# Substitutions in a minibinder against a NUDIX domain protein

The target was a NUDIX domain protein from the Microgenomates group.

Target sequence: MSISLNANAAILKGKKILVTREKNRKLYLLPGGGIKKDEDPQQALIRELHEELGIKIDNKNLESLGKFSAPKVGRKTERETQVFIVKKWSGEILPQGEVEAIEWINSNNLSLSLEWILKHLVIPKLREKGIIY

Starting minibinder sequence: MEEEVYKKYGVPEDVRELVREFGRLIKDGEVLKRLYEMLKKYPDDDDKRVEEAKRIVRKYVKNPKRIIDIIEDEEVGALSALYVLYEIYKEKNQ

Computed backbone of the complex, before any changes:
Amino acid sequence: MSISLNANAAILKGKKILVTREKNRKLYLLPGGGIKKDEDPQQALIRELHEELGIKIDNKNLESLGKFSAPKVGRKTERETQVFIVKKWSGEILPQGEVEAIEWINSNNLSLSLEWILKHLVIPKLREKGIIY
Amino acid sequence: MEEEVYKKYGVPEDVRELVREFGRLIKDGEVLKRLYEMLKKYPDDDDKRVEEAKRIVRKYVKNPKRIIDIIEDEEVGALSALYVLYEIYKEKNQ
């Protein structure tokens, strides 16, 4: 059994999180991406947020929310993401690279199509913890 | 029967809801089999799985729109639900 590892950020502004949509895709997801062999999750996330949004994050401003897995049935490779809460960054958030659009949402944003882990695992946990509405 | 499959695969409740919805929308066991065999053919390529699932549904299902919408909105959860649905169908019709 192999495992594919990602790191993603719940970037907060007030009681909302930032979600991104990539070019030629319908679903909005948390910004972030795959962890490279020589990176830890925090390094991967800092690199990805700079590439996707043009922002810089100090490692001390990454707080782990936990690890989340996509549904495993009928799959050969397990997919896991470590999600970090991010409240502070430098620079202006601007969509870059593969990112085409951004939105600030809470749990009541019903018009956007959301990636499965985000919709069913992350948003419910953030709401349960009172971090978003 | 379906509870046994859900327990066997550890199927999350949100995926079980999709299984039930697809079960109402897809009655043709041959369509379910085509989807299942496709999922086995591409076990780690979710983008290809989504593309092929939509192609199969468009080709073989009379009223495909709602099914396509679910696949597009849920992606990996929808793929898992389609896999589980055929496992249930297989148990029911063996």
């Amino acid at each position: 059994m192999s495992i594919s590892l990602n790191a993603n950020a719940a970037i907060l502004k007030g009681k909302k999180i930032l979600v991104t949509r990539e070019k030629n895709r319908k679903l909005y997801l948390l910004p972030g991406g795959g962890i490279k062999k020589d990176e830890d999750p925090q390094q991967a996330l800092i690199r990805e947020l700079h590439e996707e949004l043009g922002i810089k994050i100090d490692n001390k401003n990454l707080e782990s929310l936990g690890k989340f897995s996509a549904p495993k049935v009928g799959r050969k490779t397990e997919r896991e993401t470590q999600v970090f809460i991010v409240k502070k960054w430098s620079g202006e958030i601007l969509p870059q690279g593969e990112v085409e659009a951004i939105e600030w949402i809470n749990s009541n944003n019903l018009s956007l199509s959301l990636e499965w882990i985000l919709k069913h695992l992350v948003i419910p946990k953030l709401r349960e913890k009172g971090i978003i509405y | 029967m379906e509870e046994e499959v859900y327990k066997k695969y550890g199927v999350p409740e949100d995926v079980r809801e999709l299984v039930r919805e697809f079960g109402r929308l897809i009655k043709d066991g041959e369509v379910l089999k085509r989807l299942y065999e496709m999922l086995k053919k591409y076990p780690d390529d979710d983008d290809k799985r989504v593309e092929e699932a939509k192609r199969i549904v468009r080709k073989y299902v009379k009223n495909p729109k709602r099914i396509i919408d679910i696949i597009e909105d849920e992606e990996v959860g929808a793929l898992s639900a389609l896999y589980v649905l055929y496992e249930i169908y297989k148990e029911k019709n063996q």

All structures and effects on binding described here were computed predictions, not experimental measurements.

## Contacts with the target's helix and its 74–79 segment

The first step was E74L, in helix 5 of the binder, where the glutamate formed a salt bridge with target K119 and a hydrogen bond with target H120. The variant scored far below the starting design, which remained the working design. The complex could no longer be placed reliably. Leucine has neither a charge nor hydrogen-bonding atoms, so the loss of these polar links was the likely cause.

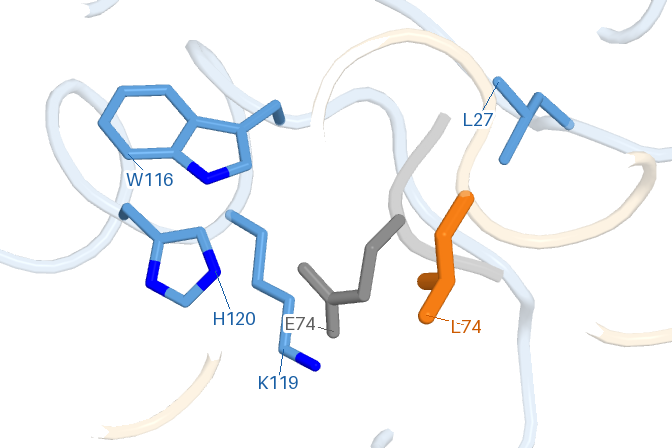
The E74L site near target L27, W116, K119 and H120, with the old side chain in gray, the new one in orange and target residues in blue. In every panel, a dashed line is a polar contact in that particular model; the description keeps to bonds found in a majority of the models.

Next came D44R, in a binder loop. The aspartate lay against target K76 and T77, hydrogen-bonding to the backbone of both and to the T77 side chain. The substitution was predicted to diminish binding and was dropped. Arginine kept only the packing with K76, probably because its long, positive side chain could not accept the hydrogen bonds that aspartate had.

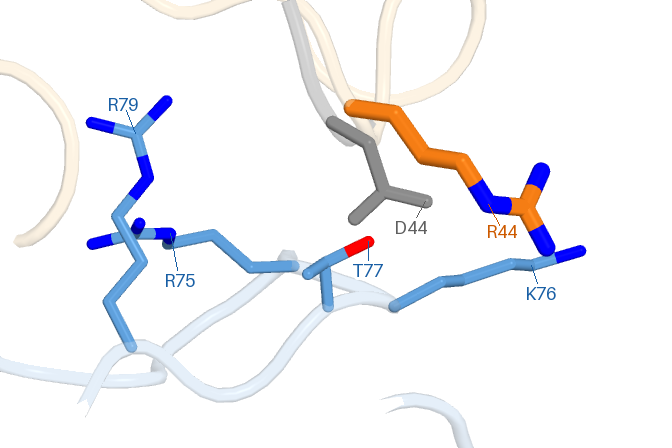
D44R with target R75, K76, T77 and R79.

E74M put methionine in place of the binder glutamate that engaged target K119 and H120. The calculation strongly disfavored it, and it was discarded. Again, no dependable binding arrangement emerged. Methionine is more flexible than leucine but likewise uncharged, which strengthened the inference that this site needed the carboxylate.

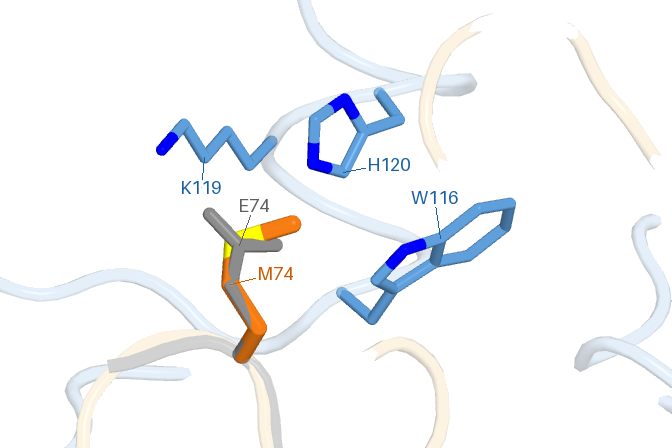
E74M laid onto the earlier design's pose, with target W116, K119 and H120.

In helix 3 of the binder, L39E replaced a leucine that only grazed target G74. This variant scored far below the working design and was set aside. Its position on the target was uncertain, an effect that so faint a contact did not explain. The leucine may have supported the binder's own fold.

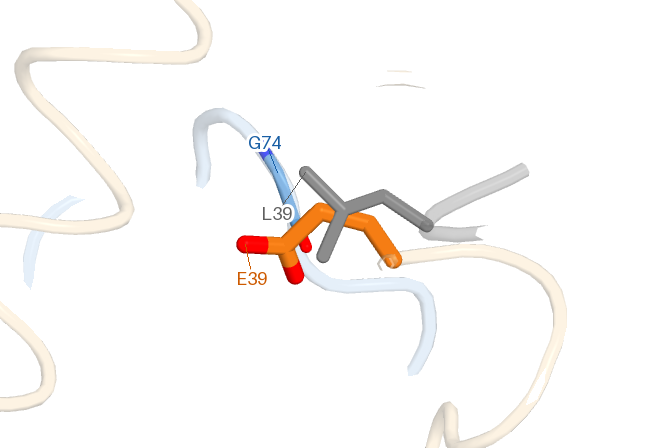
L39E with target G74.

D44N exchanged the binder aspartate nestled against target K76 and T77 for its neutral amide counterpart. It was disfavored, and the aspartate stayed. Asparagine preserved the hydrogen bonds to both backbones and to the T77 side chain, but lost the close packing. Hydrogen bonds alone thus seemed insufficient, and a negative charge may have mattered beside a segment so rich in lysine and arginine.

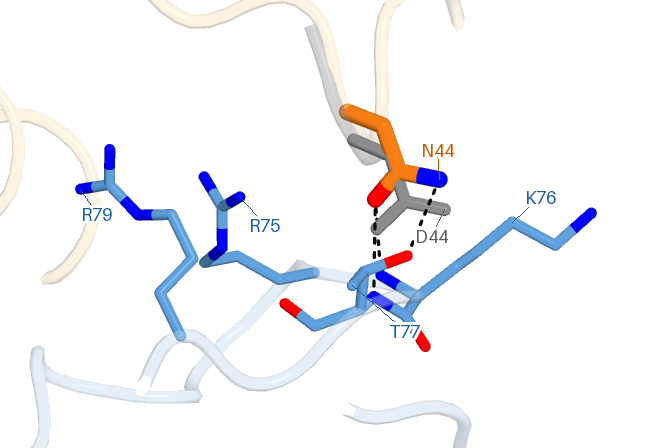
D44N with target R75, K76, T77 and R79.

Y9F removed the hydroxyl from a tyrosine in binder helix 1 that rested on target V73. Predicted binding was essentially unchanged, and the working design kept its tyrosine. Phenylalanine made the same contact, suggesting that the ring supplied what this hydrophobic spot required.

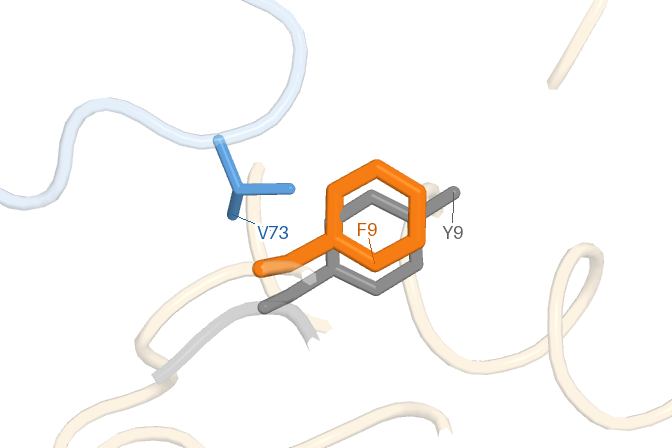
Y9F with target V73.

With D44Y, an aromatic ring replaced the binder aspartate that hydrogen-bonded to target K76 and T77. The substitution was predicted to diminish binding sharply and was not kept. Tyrosine leaned on K76 but made none of the hydrogen bonds, presumably being too bulky to fit where the short aspartate had.

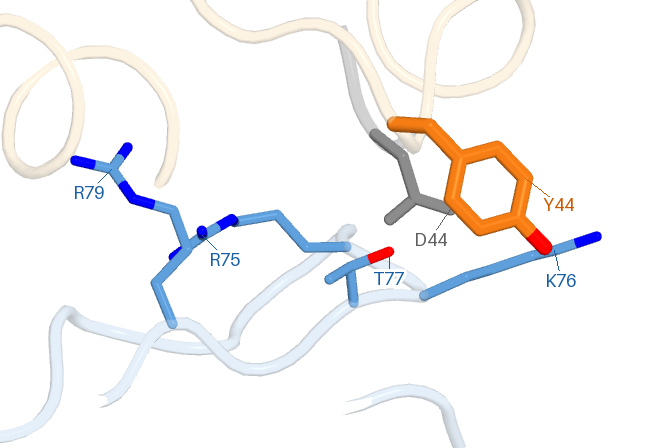
D44Y with target R75, K76, T77 and R79.

L39T placed a small polar residue where the binder's leucine brushed target G74. It scored far below the working design and was abandoned. Threonine had no consistent contact with the target, and again the interface offered little explanation. Since both a charged and a neutral polar replacement fared badly, leucine's hydrophobic bulk may have been needed within the binder.

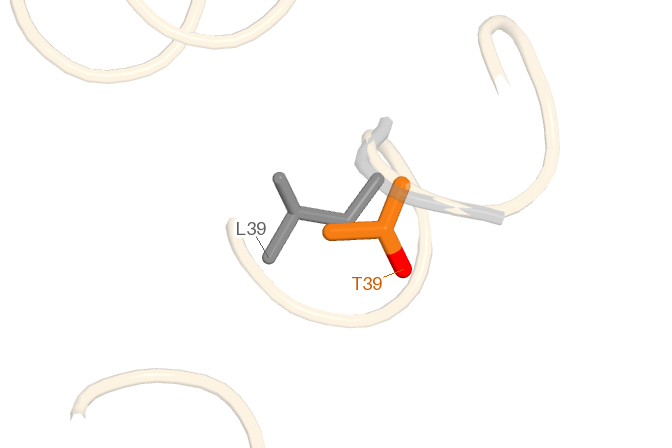
L39T, with no target residue close enough to be drawn.

The following step, P43V, altered a binder loop proline that lay against target K76 and shared a backbone-to-backbone hydrogen bond with it. This substitution was predicted to boost binding and entered the working design. Valine lost the hydrogen bond but packed against both R75 and K76, while binder D44 gained a salt bridge with R75. Removing the proline ring may have let the loop settle where the neighboring aspartate could reach the arginine.

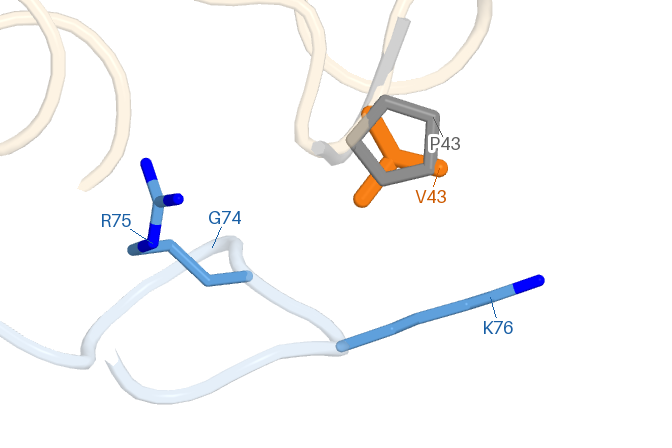
P43V with target G74, R75 and K76.

On that background, D46T changed an aspartate in binder helix 4 that formed salt bridges with target R75 and R79. The calculation disfavored the variant, so it was not carried forward. Threonine made only glancing contact with R79, and the bridge between binder D44 and target R75 also disappeared. The acid at position 46 may have both attracted the arginines and held R75 in position for D44.

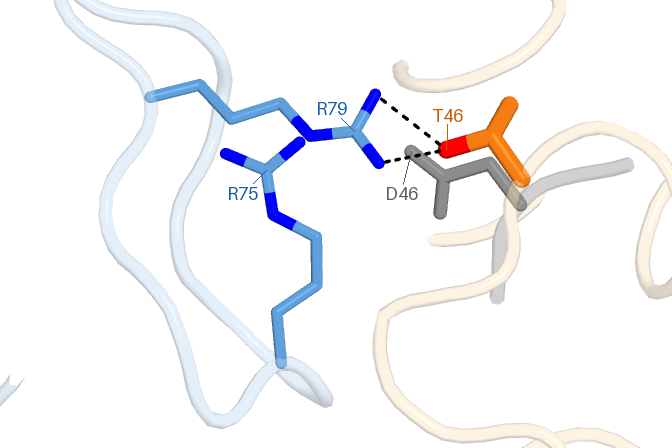
D46T with target R75 and R79.

## The surface around target P71, H120 and L27

S80A, in binder helix 6, replaced a serine in marginal contact with target P71 and V73. The variant scored above the working design and succeeded it, now carrying both P43V and S80A. Alanine sat against P71. Its methyl group probably suited this nonpolar surface better than a hydroxyl did, and alanine's preference for helices may also have helped.

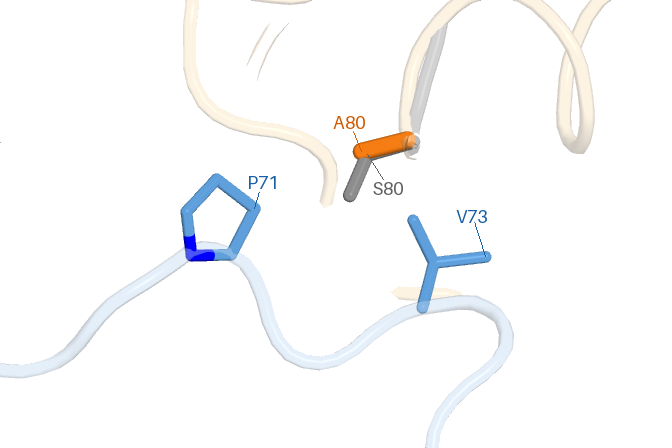
S80A with target P71 and V73.

In binder helix 2, D14A shortened an aspartate that lay against target H120 without hydrogen-bonding to it. The calculation favored the substitution, and it joined P43V and S80A in the working design. Alanine maintained the H120 contact, so no new interaction accounted for the gain. One possibility was that it avoided the cost of partly burying a charge that had no partner across the interface.

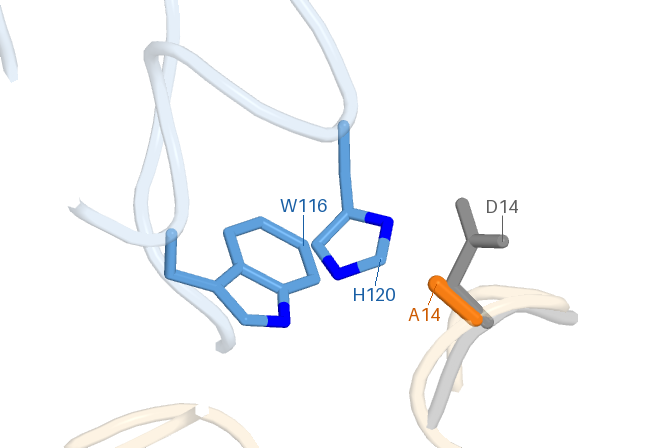
D14A with target W116 and H120.

E75I concerned the binder loop between helices 5 and 6, where the glutamate formed a salt bridge with target R25 and rested on target L27. Binding was predicted to diminish, and the glutamate was retained. Isoleucine still met L27, and binder E74 gained packing against target H120, but the salt bridge was gone. Nonpolar contact apparently could not make up for the charge pair.

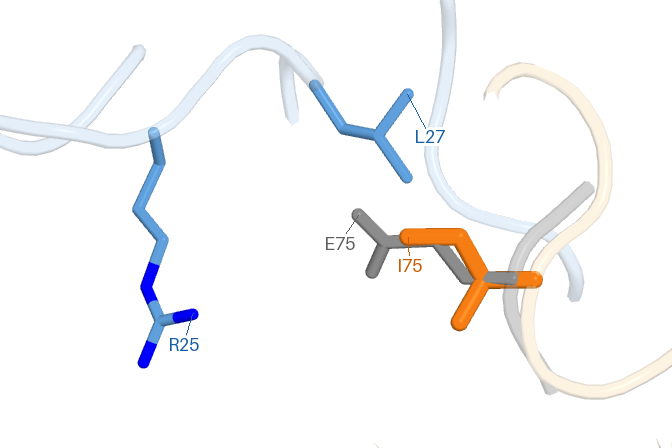
E75I with target R25 and L27.

## The target loop around R75

D44E lengthened the binder aspartate, which now bridged to target R75 as well as engaging K76 and T77. It scored below the working design and was dropped. Glutamate kept the hydrogen bonds and the K76 packing, but lost the R75 salt bridge and the packing with T77. Because the charge was unchanged, the result suggested that side-chain length also mattered.

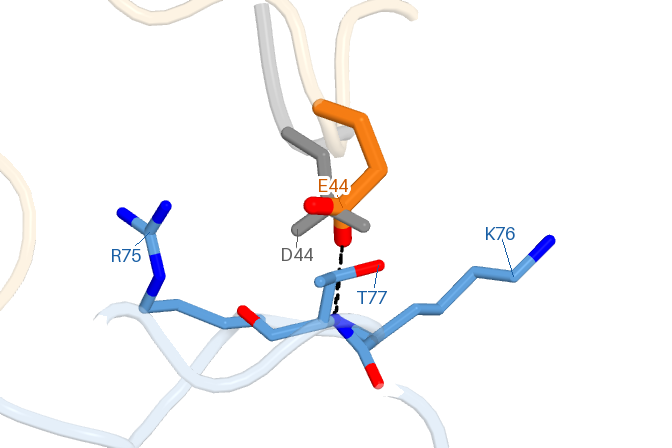
D44E with target R75, K76 and T77.

D44Y was then tried on the updated working design, replacing the aspartate that held target R75, K76 and T77. The calculation strongly disfavored it, and it was again discarded. As before, tyrosine retained only the packing with K76. The intervening substitutions had evidently not made this site any more receptive to a large ring.

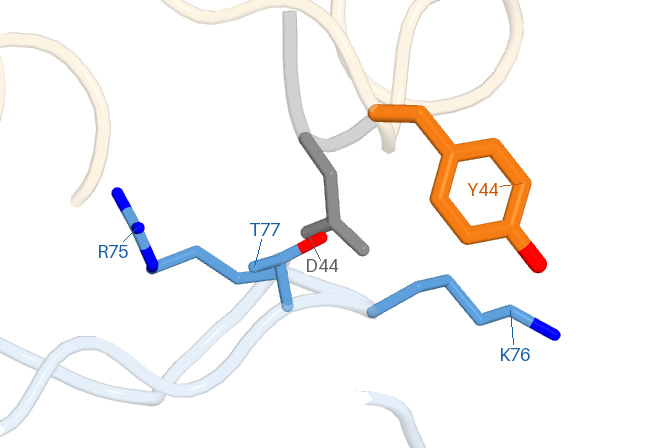
D44Y with target R75, K76 and T77.

D44P introduced proline in place of the same binder aspartate, with its salt bridge to target R75 and hydrogen bonds to K76 and T77. This variant scored far below the working design, which stood unchanged. Proline scarcely reached K76. Binder V43 also lost its packing with target R75, binder D46 lost its bridge to R79, and binder R49 no longer lay near the like-charged R75. These wider changes suggested that proline had distorted the loop as well as removing the carboxylate.

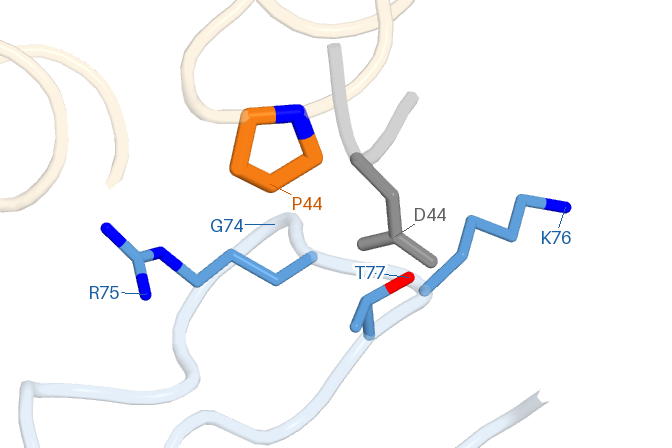
D44P with target G74, R75, K76 and T77.

D46Q substituted a longer, neutral amide for the binder aspartate paired with target R75 and R79. It was predicted to diminish binding and was not adopted. Glutamine only skimmed target E78, and binder V43 and D44 both lost their contacts with R75. That arginine instead lay against binder K8, another positive residue, while binder Y9 shifted from target V73 to G74. As with threonine, removing the charge appeared to unsettle the interactions around R75.

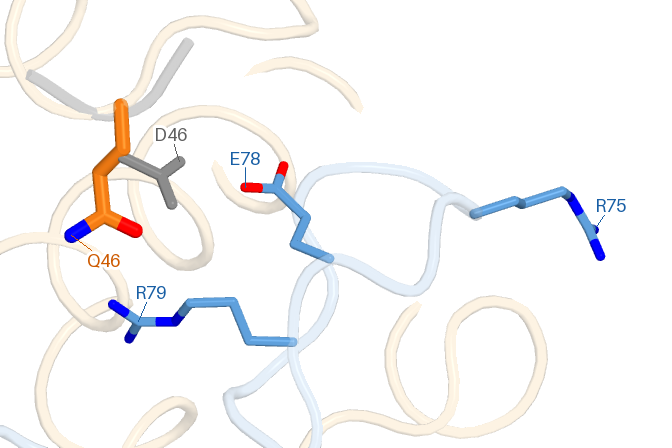
D46Q with target R75, E78 and R79.

## The resulting design and the target's preferences

The best design carried D14A, P43V and S80A. It scored far above the starting design, and its interface was predicted with confidence.

Final minibinder sequence: MEEEVYKKYGVPEAVRELVREFGRLIKDGEVLKRLYEMLKKYVDDDDKRVEEAKRIVRKYVKNPKRIIDIIEDEEVGALAALYVLYEIYKEKNQ

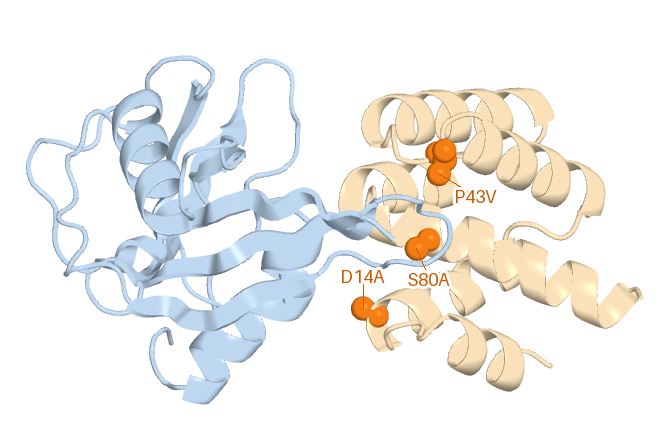
The whole final complex, with the target in pale blue, the binder in pale orange and the side chains that differ from the start as orange spheres.

The predictions favored a binder that met this target's basic residues with well-placed acids. Position 44 called for aspartate, which combined a salt bridge to target R75 with hydrogen bonds to K76 and T77; even asparagine and glutamate scored below it. Binder D46 served target R75 and R79, binder E74 served K119 and H120, and binder E75 served R25. Binder D47, E72 and D73 made further salt bridges to target R25 or K26, and binder R49 hydrogen-bonded to the G74 backbone, but these positions were not varied.

Elsewhere, the calculation favored compact nonpolar side chains: valine at binder position 43 against target R75 and K76, alanine at 80 against P71, and alanine at 14 against H120. Either tyrosine or phenylalanine served at position 9, against target V73. The untested binder residues P12, V15, V76, Y83 and V84 completed the hydrophobic cover over target P71, V73 and W116.

The substitutions most strongly disfavored were hydrophobic residues at binder position 74, tyrosine or proline at 44, and polar replacements for L39, despite its minimal contact with the target. Removing the charge at 46 or 75 carried a smaller but clear predicted cost. Overall, the predictions favored preserving the acids that formed salt bridges, and placing small nonpolar residues where a polar side chain had no partner on the target.